Mutating an antibody Fv against a helix-turn-helix DNA binding domain protein

Target, whose residues carry no prefix: MMIDPQTRSLTDAGFNLADKIDEWLDGHAGLHAPSTIARGVKANTVEVWQVLQWLEREVMVDADGNGRLRKYGARMSHCYAR

Starting Fv, with heavy (H:) and light (L:) chains each numbered sequentially: VH: EVKLLESGPGLVQPSQTLSLTCTVSGFSLTNHVVSWVRQPPGKGLEWIAAIFPDGGTDYNSALKSRLSINRDTSKSQVFLKMNSLQTEDTAIYFCTRDSIVSPLGYWGPGTMVTVSS VL: DIQMTQSPPSLSASLGDKVTITCQASQDIYDRLAWYQQKPGKAPRQLIRYAAHRMLGTPSRFSGSGSGRDFSFSISNVASEDIASYYCLQFYGLLTFGAGTKLEIK

Predicted structure:
Amino acid sequence: MMIDPQTRSLTDAGFNLADKIDEWLDGHAGLHAPSTIARGVKANTVEVWQVLQWLEREVMVDADGNGRLRKYGARMSHCYAR
Amino acid sequence: EVKLLESGPGLVQPSQTLSLTCTVSGFSLTNHVVSWVRQPPGKGLEWIAAIFPDGGTDYNSALKSRLSINRDTSKSQVFLKMNSLQTEDTAIYFCTRDSIVSPLGYWGPGTMVTVSS
Amino acid sequence: DIQMTQSPPSLSASLGDKVTITCQASQDIYDRLAWYQQKPGKAPRQLIRYAAHRMLGTPSRFSGSGSGRDFSFSISNVASEDIASYYCLQFYGLLTFGAGTKLEIK
């Protein structure tokens, strides 16, 4: 639903949830568990976790912690130049 | 609600320096990328500069030697300076913010800059 | 830098037509392409991100496809409110737009 199993990219629903997560993270400093973020955006925790993993692979969020304890927050650095 | 509003001098003379300000609200400059994009009358869009959450910057390669982008995060303002203006720099200048998954998601209304002798 | 070649520069359609606009990148940009609509006198609006994914609020008659270097954007059932200029943007590297396509109604 949030991740296309063949392409491993976000679906339209996944991108829309990413926008909601972004809005929530902007208002909440630091790193947060997927369950905390899911309550904040009023969405399913597993779906939020799937989107956060994709955002992390794309280097769009900061993350720390091991396994199921991993927490996520707004990313502090970017550039367009490669 | 995310808002961006550009302000600038309107009319400037060739060889002068352009100074533009983008005032933002509804988000923190330390969390989101802000860019400047310009559009000459009747022509297409051209991305020109960006400033990132950590203060890093990127510039359009063709314009880089004339550009400087800076910000004052406490005032929620982003600044663009462009030196050595020519008539072909006449354009509407837009301020934009990225979304998390794609650039240039939010746009201000733009400000017209005319470079004329 | 990455060049984007957008075609056609202008296009005239009747209401109800399907129209297609293309962008070609000078190198592989994978799926890092977005499409924007700009109505006369207004700021651009992002319609599609990651080549094919509609923004919330983008009508389903707008679609995008492609990857690598070749991308297409289509409007099915063209309506009067679709009169605008359309631009692709690559975001694999330093941001570059296509030259734009002006859509007019006959």

All structures and binding effects described here were predicted by computation, not measured.

1. The first mutant combined H:H32W, H:F52I and L:Y92E, and it ranked worse than the starting design, which remained the incumbent. H:Trp32 lay against Asp22 and Asp26 but lacked the histidine's hydrogen bond to Asp22. H:Phe52 had rested on His78, Cys79 and Tyr80, whereas isoleucine only grazed His78. L:Glu92 gave up the tyrosine's contacts with Arg82, and H:Asp54 and H:Asp58 lost hydrogen bonds to the same target loop. A looser hold on that loop probably contributed.

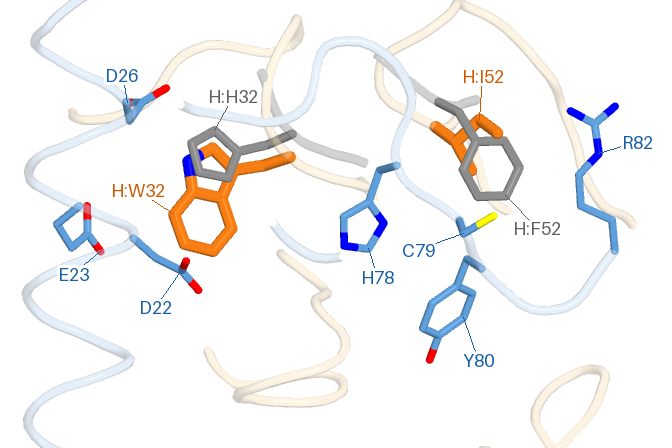
H:H32W and H:F52I with Asp22, Asp26, His78 and Tyr80, showing old side chains in gray, new ones in orange and target residues in blue. Throughout, dashed lines are the polar contacts of just the one model drawn; a bond that most other predictions lack is treated as absent in the text.

2. H:F27I with L:R49S was predicted to weaken binding greatly. No reliable complex emerged, so only the old contacts offered clues. H:Phe27 had merely brushed Asp26. The framework residue L:Arg49 had lain against Phe15, hydrogen-bonded to Asn16 and formed a salt bridge with Asp19. Serine has neither that reach nor that charge, which made it the likelier cause.

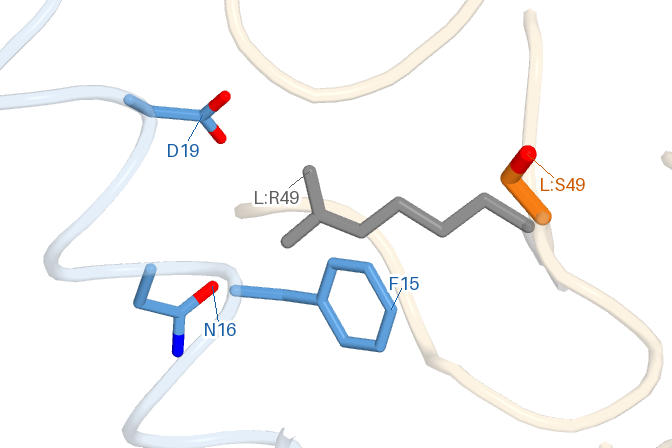
L:R49S overlaid on the incumbent's pose, with Phe15, Asn16 and Asp19.

3. H:S28R, H:D54V and L:Y92I together ranked about level with the incumbent and were not kept. H:Arg28 hydrogen-bonded to Asp26, which the serine had scarcely reached. H:Val54 preserved the backbone hydrogen bond to Met76, an interaction that needs no particular side chain, and added packing there. L:Ile92 lost the contacts with Arg82. Gains and losses may have cancelled, or each may have mattered little.

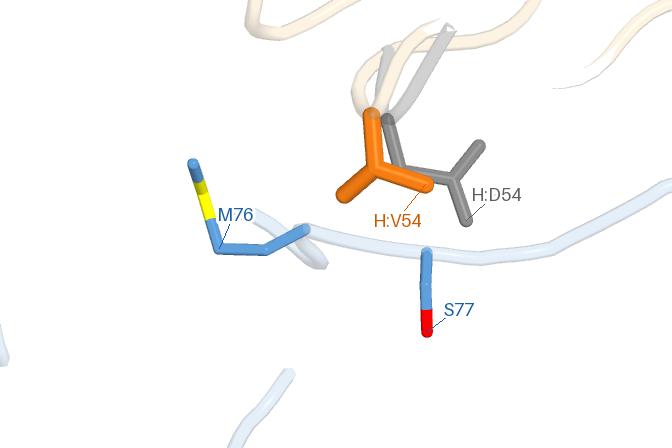
H:D54V beside Met76 and Ser77.

4. The mutant carrying H:F52Y, H:V101I and L:D31L came out behind in the prediction. Locally, it looked reasonable. H:Tyr52 kept the ring's contacts and added a hydrogen bond to the Tyr80 backbone, H:Ile101 reached Ala18 as well as Phe15, and L:Leu31 skimmed Ser9. Elsewhere, however, H:Trp47 and H:Asp58 lost interactions with Tyr80, and H:His32 lost its bond to Asp22. The new contacts may have come at the expense of established ones.

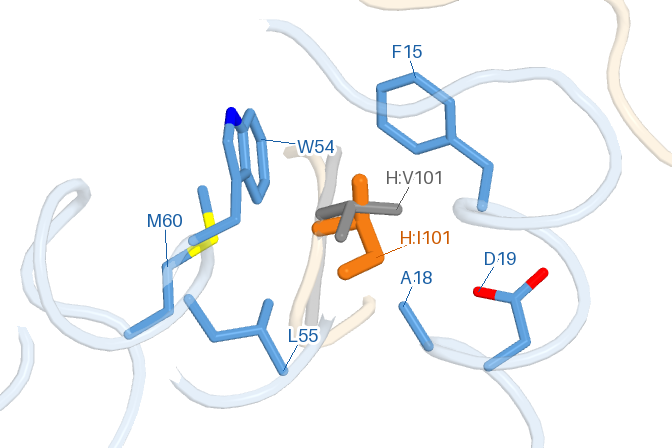
H:V101I with Phe15, Ala18 and nearby target residues.

5. For H:I100D with L:R32K, the predicted effect was negative. H:Ile100, in CDR-H3, had nestled against Ala18, Asp22 and Leu55, with its backbone hydrogen-bonded to Asp22. Aspartate touched only Met60, and a carboxylate was presumably ill suited to a partly hydrophobic site beside an acid. Meanwhile, L:Lys32 kept the positive charge but did not reproduce the arginine's salt bridge with Glu58. Either loss could have contributed.

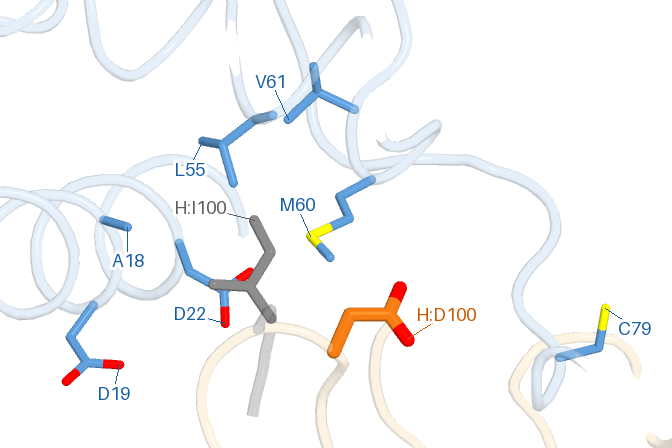
H:I100D among Ala18, Asp22, Leu55 and Met60.

6. The single mutation L:R54D, in CDR-L2, ranked better and gave a new incumbent. The arginine had made only glancing contact with Asp12 and Asn16. The aspartate hydrogen-bonded to Asp12 through its backbone, although it also brought like charges together. Farther away, H:Arg97 gained a salt bridge with Glu23, H:Ile100 reached Met60 and H:Val101 reached Ala18. The local chemistry did not readily explain the gain; a small shift in how the Fv sat may have helped.

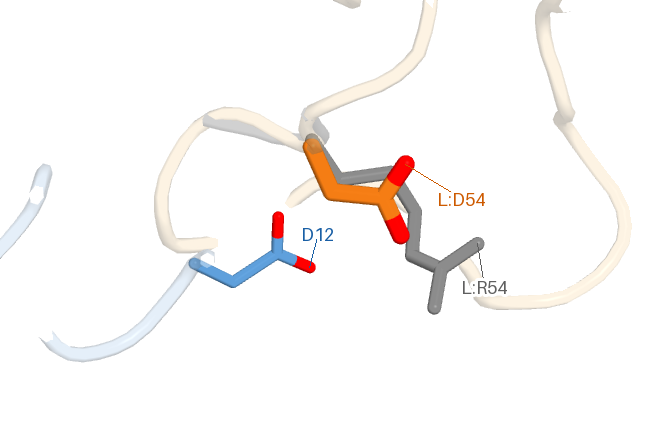
L:R54D next to Asp12.

7. H:N31Q, H:H32R and H:P103D were together predicted to weaken binding. H:Gln31 exchanged the asparagine's hydrogen bonds to Asp26 for contact with Ala74. H:Arg32 replaced the histidine's hydrogen bonds with salt bridges to Asp22 and Asp26, a natural match for this acidic helix. H:Asp103 came just within reach of Tyr80, where the proline had had no persistent contact. H:Ile100 lost Met60, and H:Arg97 switched from Glu23 to Asp26. The new salt bridges were evidently not enough in this combination.

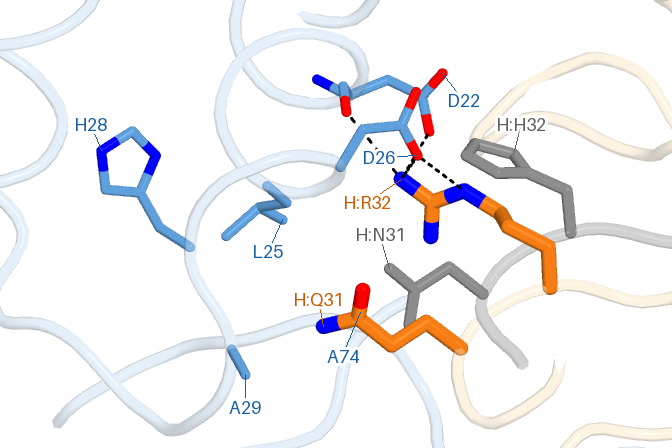
H:N31Q and H:H32R with Asp22, Asp26 and Ala74.

8. Pairing H:N31Q with L:R49F put the mutant far behind in the prediction, and its placement on the target was too uncertain to interpret. The mutations removed the asparagine that bonded to Asp26 and the arginine that engaged Phe15, Asn16 and Asp19. Phenylalanine could in principle lie against Phe15, but it offers nothing to the polar side chains beside it.

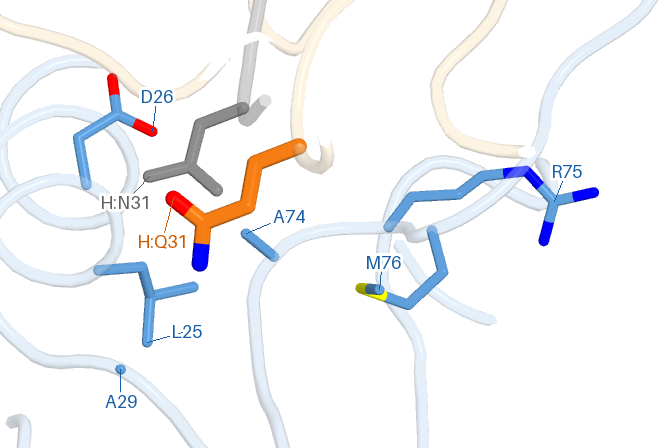
H:N31Q in the vicinity of Leu25, Asp26 and Ala74.

9. L:R49K with L:Y50I ranked far worse, again without a dependable model of the complex. Lysine retained the charge at L:49, but it is shorter than arginine and lacks the flat guanidinium group. Isoleucine removed the ring that had rested against Phe15 and Trp54. Both mutations thus disturbed the cover over Phe15, although their shares of the loss could not be separated.

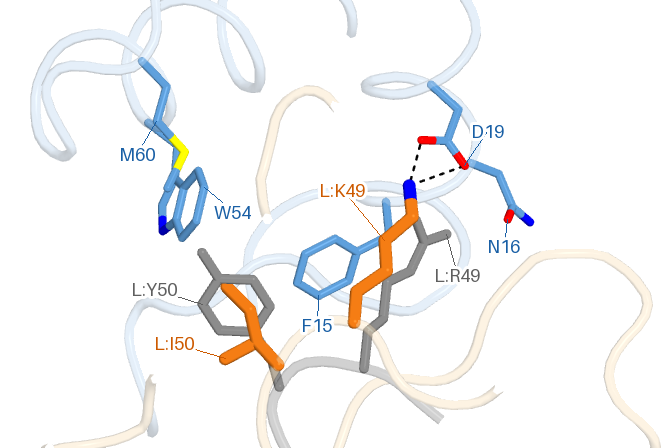
L:R49K and L:Y50I with Phe15, Asn16, Asp19 and Trp54.

10. On its own, H:N31Q had a negative predicted effect. The longer amide still touched Asp26 but hydrogen-bonded to the Leu25 backbone instead, and neighbouring H:His32 lost its bond to Asp22. With histidine next door, asparagine apparently fitted better. This loss was milder than that of mutant 8, which pointed to L:R49F as the source of the extra damage there.

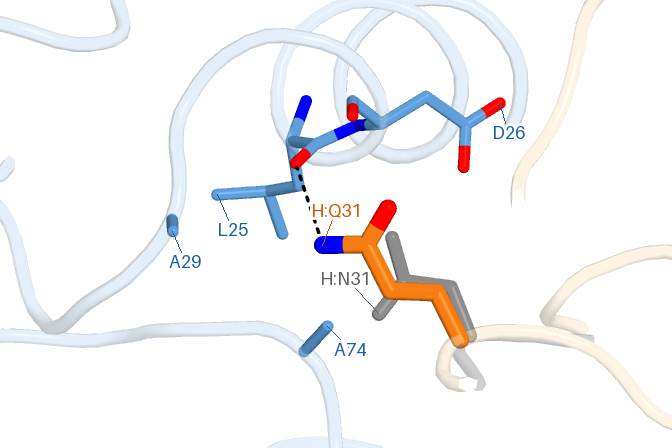
H:N31Q beside Leu25, Asp26, Ala29 and Ala74.

11. L:L94E alone was predicted to weaken binding sharply. The CDR-L3 leucine had sat against Tyr80 and Ala81, whereas glutamate made no lasting contact with the target. H:Asp58 also lost its hydrogen bond to the Tyr80 backbone, and CDR-H1 contacts with Asp22 and Asp26 dropped away. The leucine seemed to supply a nonpolar surface for Tyr80 that a charged side chain could not replace.

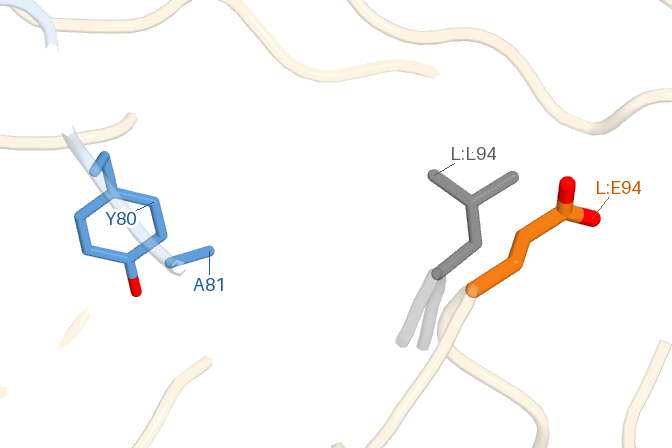
L:L94E with Tyr80 and Ala81.

12. The combination of H:N31Q, H:H32R and H:P53G came out ahead in the prediction and became the incumbent. H:Gln31 left Asp26 for Ala29 and Ala74, and H:Arg32 again formed salt bridges with Asp22 and Asp26. Where H:Pro53 had simply touched Met76, glycine made a backbone-to-backbone hydrogen bond, perhaps helped by its flexibility and the amide hydrogen that proline lacks. L:Asp54 lost its bond to Asp12. Since mutant 7 shared the CDR-H1 pair, the difference lay in gaining H:Gly53, keeping H:Pro103, or both.

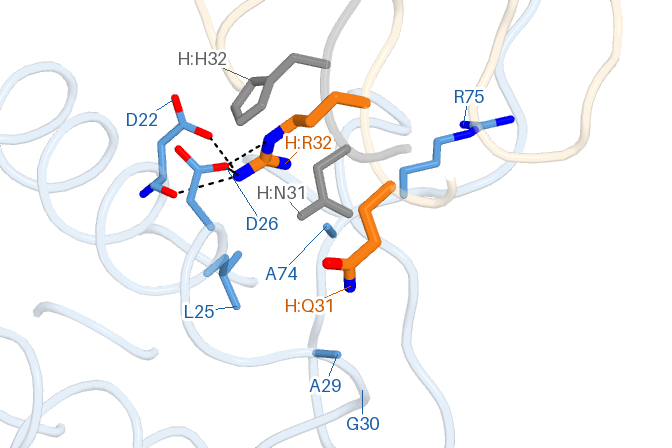
H:N31Q and H:H32R with Asp22, Asp26, Ala29 and Ala74.

13. With H:T30R, L:R49Y and L:L94H, the predicted effect was strongly negative. H:Arg30, like the threonine, only brushed Met76. L:Tyr49 kept contact with Phe15 but lost the hydrogen bond to Asn16 and the salt bridge with Asp19. L:His94 stayed against Tyr80 and Ala81 without the leucine's backbone hydrogen bond to Tyr80. Packing alone apparently did not suffice at one or both light-chain sites.

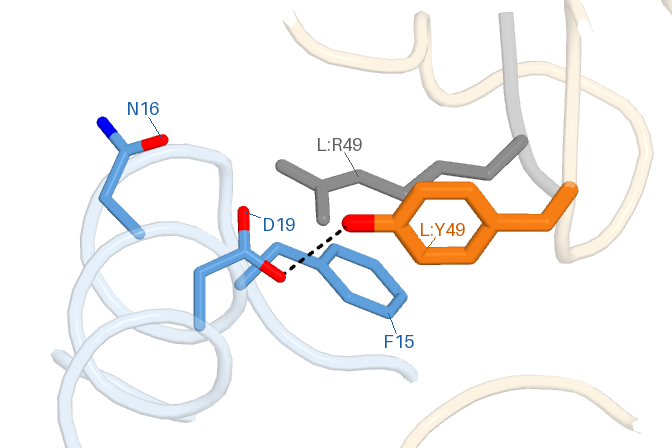
L:R49Y with Phe15, Asn16 and Asp19.

14. H:G105A with L:D31Q was predicted to strengthen binding, and both mutations were carried forward. Neither glycine nor alanine at H:105 held any regular contact with the target, and L:Gln31 just reached Ser9, which the aspartate had not. Elsewhere, H:Gln31 gained a hydrogen bond to the Gly30 backbone and H:Asp58 settled against Tyr80, while L:Arg49 lost its bond to Asn16. These contacts left the gain largely unexplained. Alanine may have steadied CDR-H3, or removing an acid may have suited the target's acidic surface.

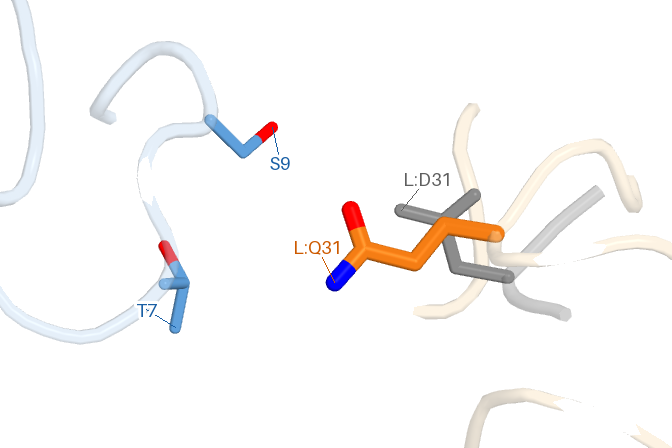
L:D31Q near Thr7 and Ser9.

15. H:I100V and L:Y50F left the prediction essentially unchanged, so the incumbent stayed. H:Val100 kept Asp22, Leu55 and Val61, along with the backbone hydrogen bond, and traded Ile21 and Leu25 for Ala18. L:Phe50 lost the tyrosine's hydrogen bond to Glu58 but still covered Phe15 and Trp54 and now touched Met60. A branched hydrophobic residue and an aromatic ring seemed to be what these sites mainly required.

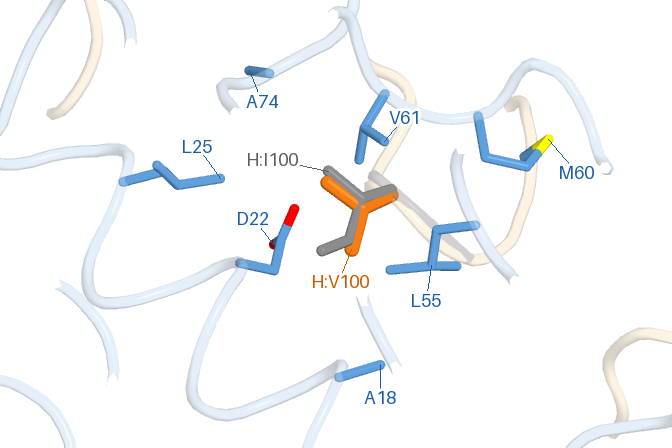
H:I100V among Ala18, Asp22, Leu25, Leu55 and Val61.

16. H:G53D ranked far worse. The aspartate touched Met76 and hydrogen-bonded to the backbones of Met76 and Ser77, but the glycine's backbone-to-backbone bond disappeared. H:Asp54 also lost its packing against Met76, and H:Gln31 its bond to Gly30. A charged side chain here probably disrupted the close approach of the two loops and was costly to strip of water, despite its new hydrogen bonds.

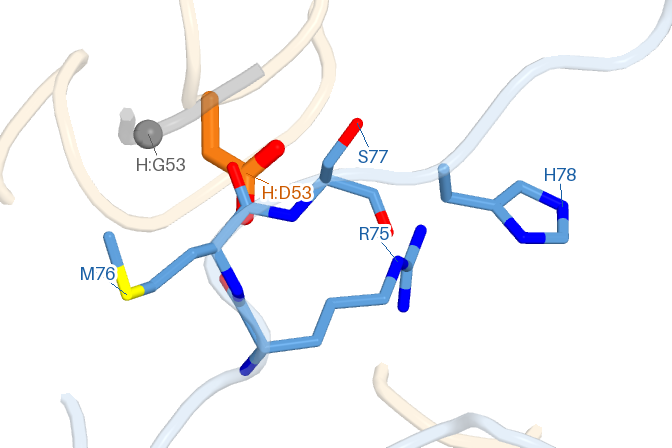
H:G53D beside Arg75, Met76, Ser77 and His78.

17. L:R49H, L:G93R and L:L94D together came out behind in the prediction. L:His49 touched Phe15 but lacked the salt bridge with Asp19. L:Arg93 lay against Arg82, whereas the glycine had only skimmed Tyr80. L:Asp94 kept little of the leucine's contact with Tyr80 and Ala81, and H:Val101 slipped off Phe15. The result fitted the earlier losses at L:49 and L:94 without isolating either.

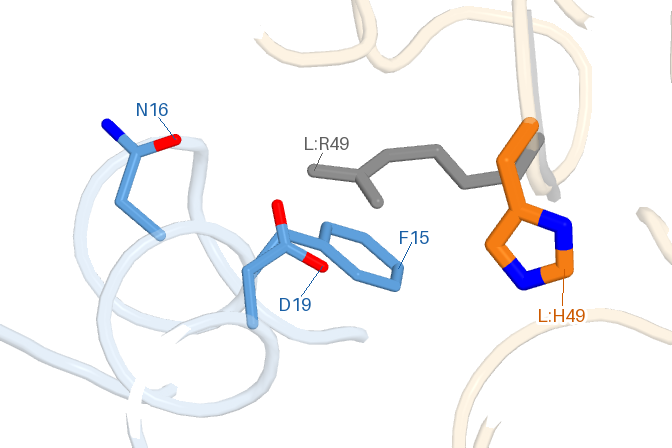
L:R49H with Phe15, Asn16 and Asp19.

The best design overall was mutant 14, which carried H:N31Q, H:H32R, H:P53G, H:G105A, L:D31Q and L:R54D. It ranked far better than the starting Fv, and its interface was predicted with confidence.

Its sequence was: VH: EVKLLESGPGLVQPSQTLSLTCTVSGFSLTQRVVSWVRQPPGKGLEWIAAIFGDGGTDYNSALKSRLSINRDTSKSQVFLKMNSLQTEDTAIYFCTRDSIVSPLAYWGPGTMVTVSS VL: DIQMTQSPPSLSASLGDKVTITCQASQDIYQRLAWYQQKPGKAPRQLIRYAAHDMLGTPSRFSGSGSGRDFSFSISNVASEDIASYYCLQFYGLLTFGAGTKLEIK

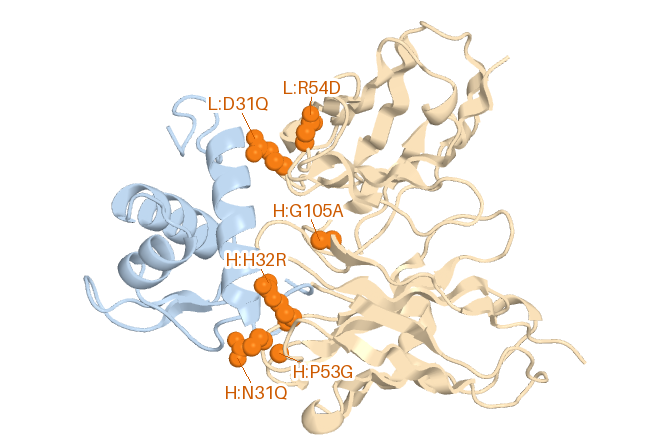
The final complex, with the target in pale blue, the Fv in pale orange and side chains that differ from the start as orange spheres.

So what did this target want from a binder? Along its acidic helix, the predictions favored arginines: H:Arg32 and H:Arg97 facing Asp22 and Asp26, and L:Arg49 spanning Phe15 and Asp19. Every mutant that replaced L:Arg49 fell behind, although each carried other mutations too. L:Arg32 supplied a further salt bridge at Glu58. On the neighbouring hydrophobic surface, the predictions favored isoleucine or valine at H:100, against Leu55 and Val61, and an aromatic ring at L:50, over Phe15 and Trp54.

At the loop from Met76 to Arg82, they favored close backbone pairing through H:Gly53 and H:Asp54, and a largely nonpolar cradle for Tyr80. That cradle included H:Trp47, H:Phe52, L:Leu94 and L:Leu95, with hydrogen bonds from H:Asp58 and H:Asp98.

The clearest things to avoid were acids at H:53 and L:94, and probably at H:100. Glutamine at H:31 was unfavorable alone and came out ahead only alongside H:Arg32 and H:Gly53. Throughout, the predictions gave little reward to a new hydrogen bond or salt bridge when the hold on the loop around Tyr80 loosened.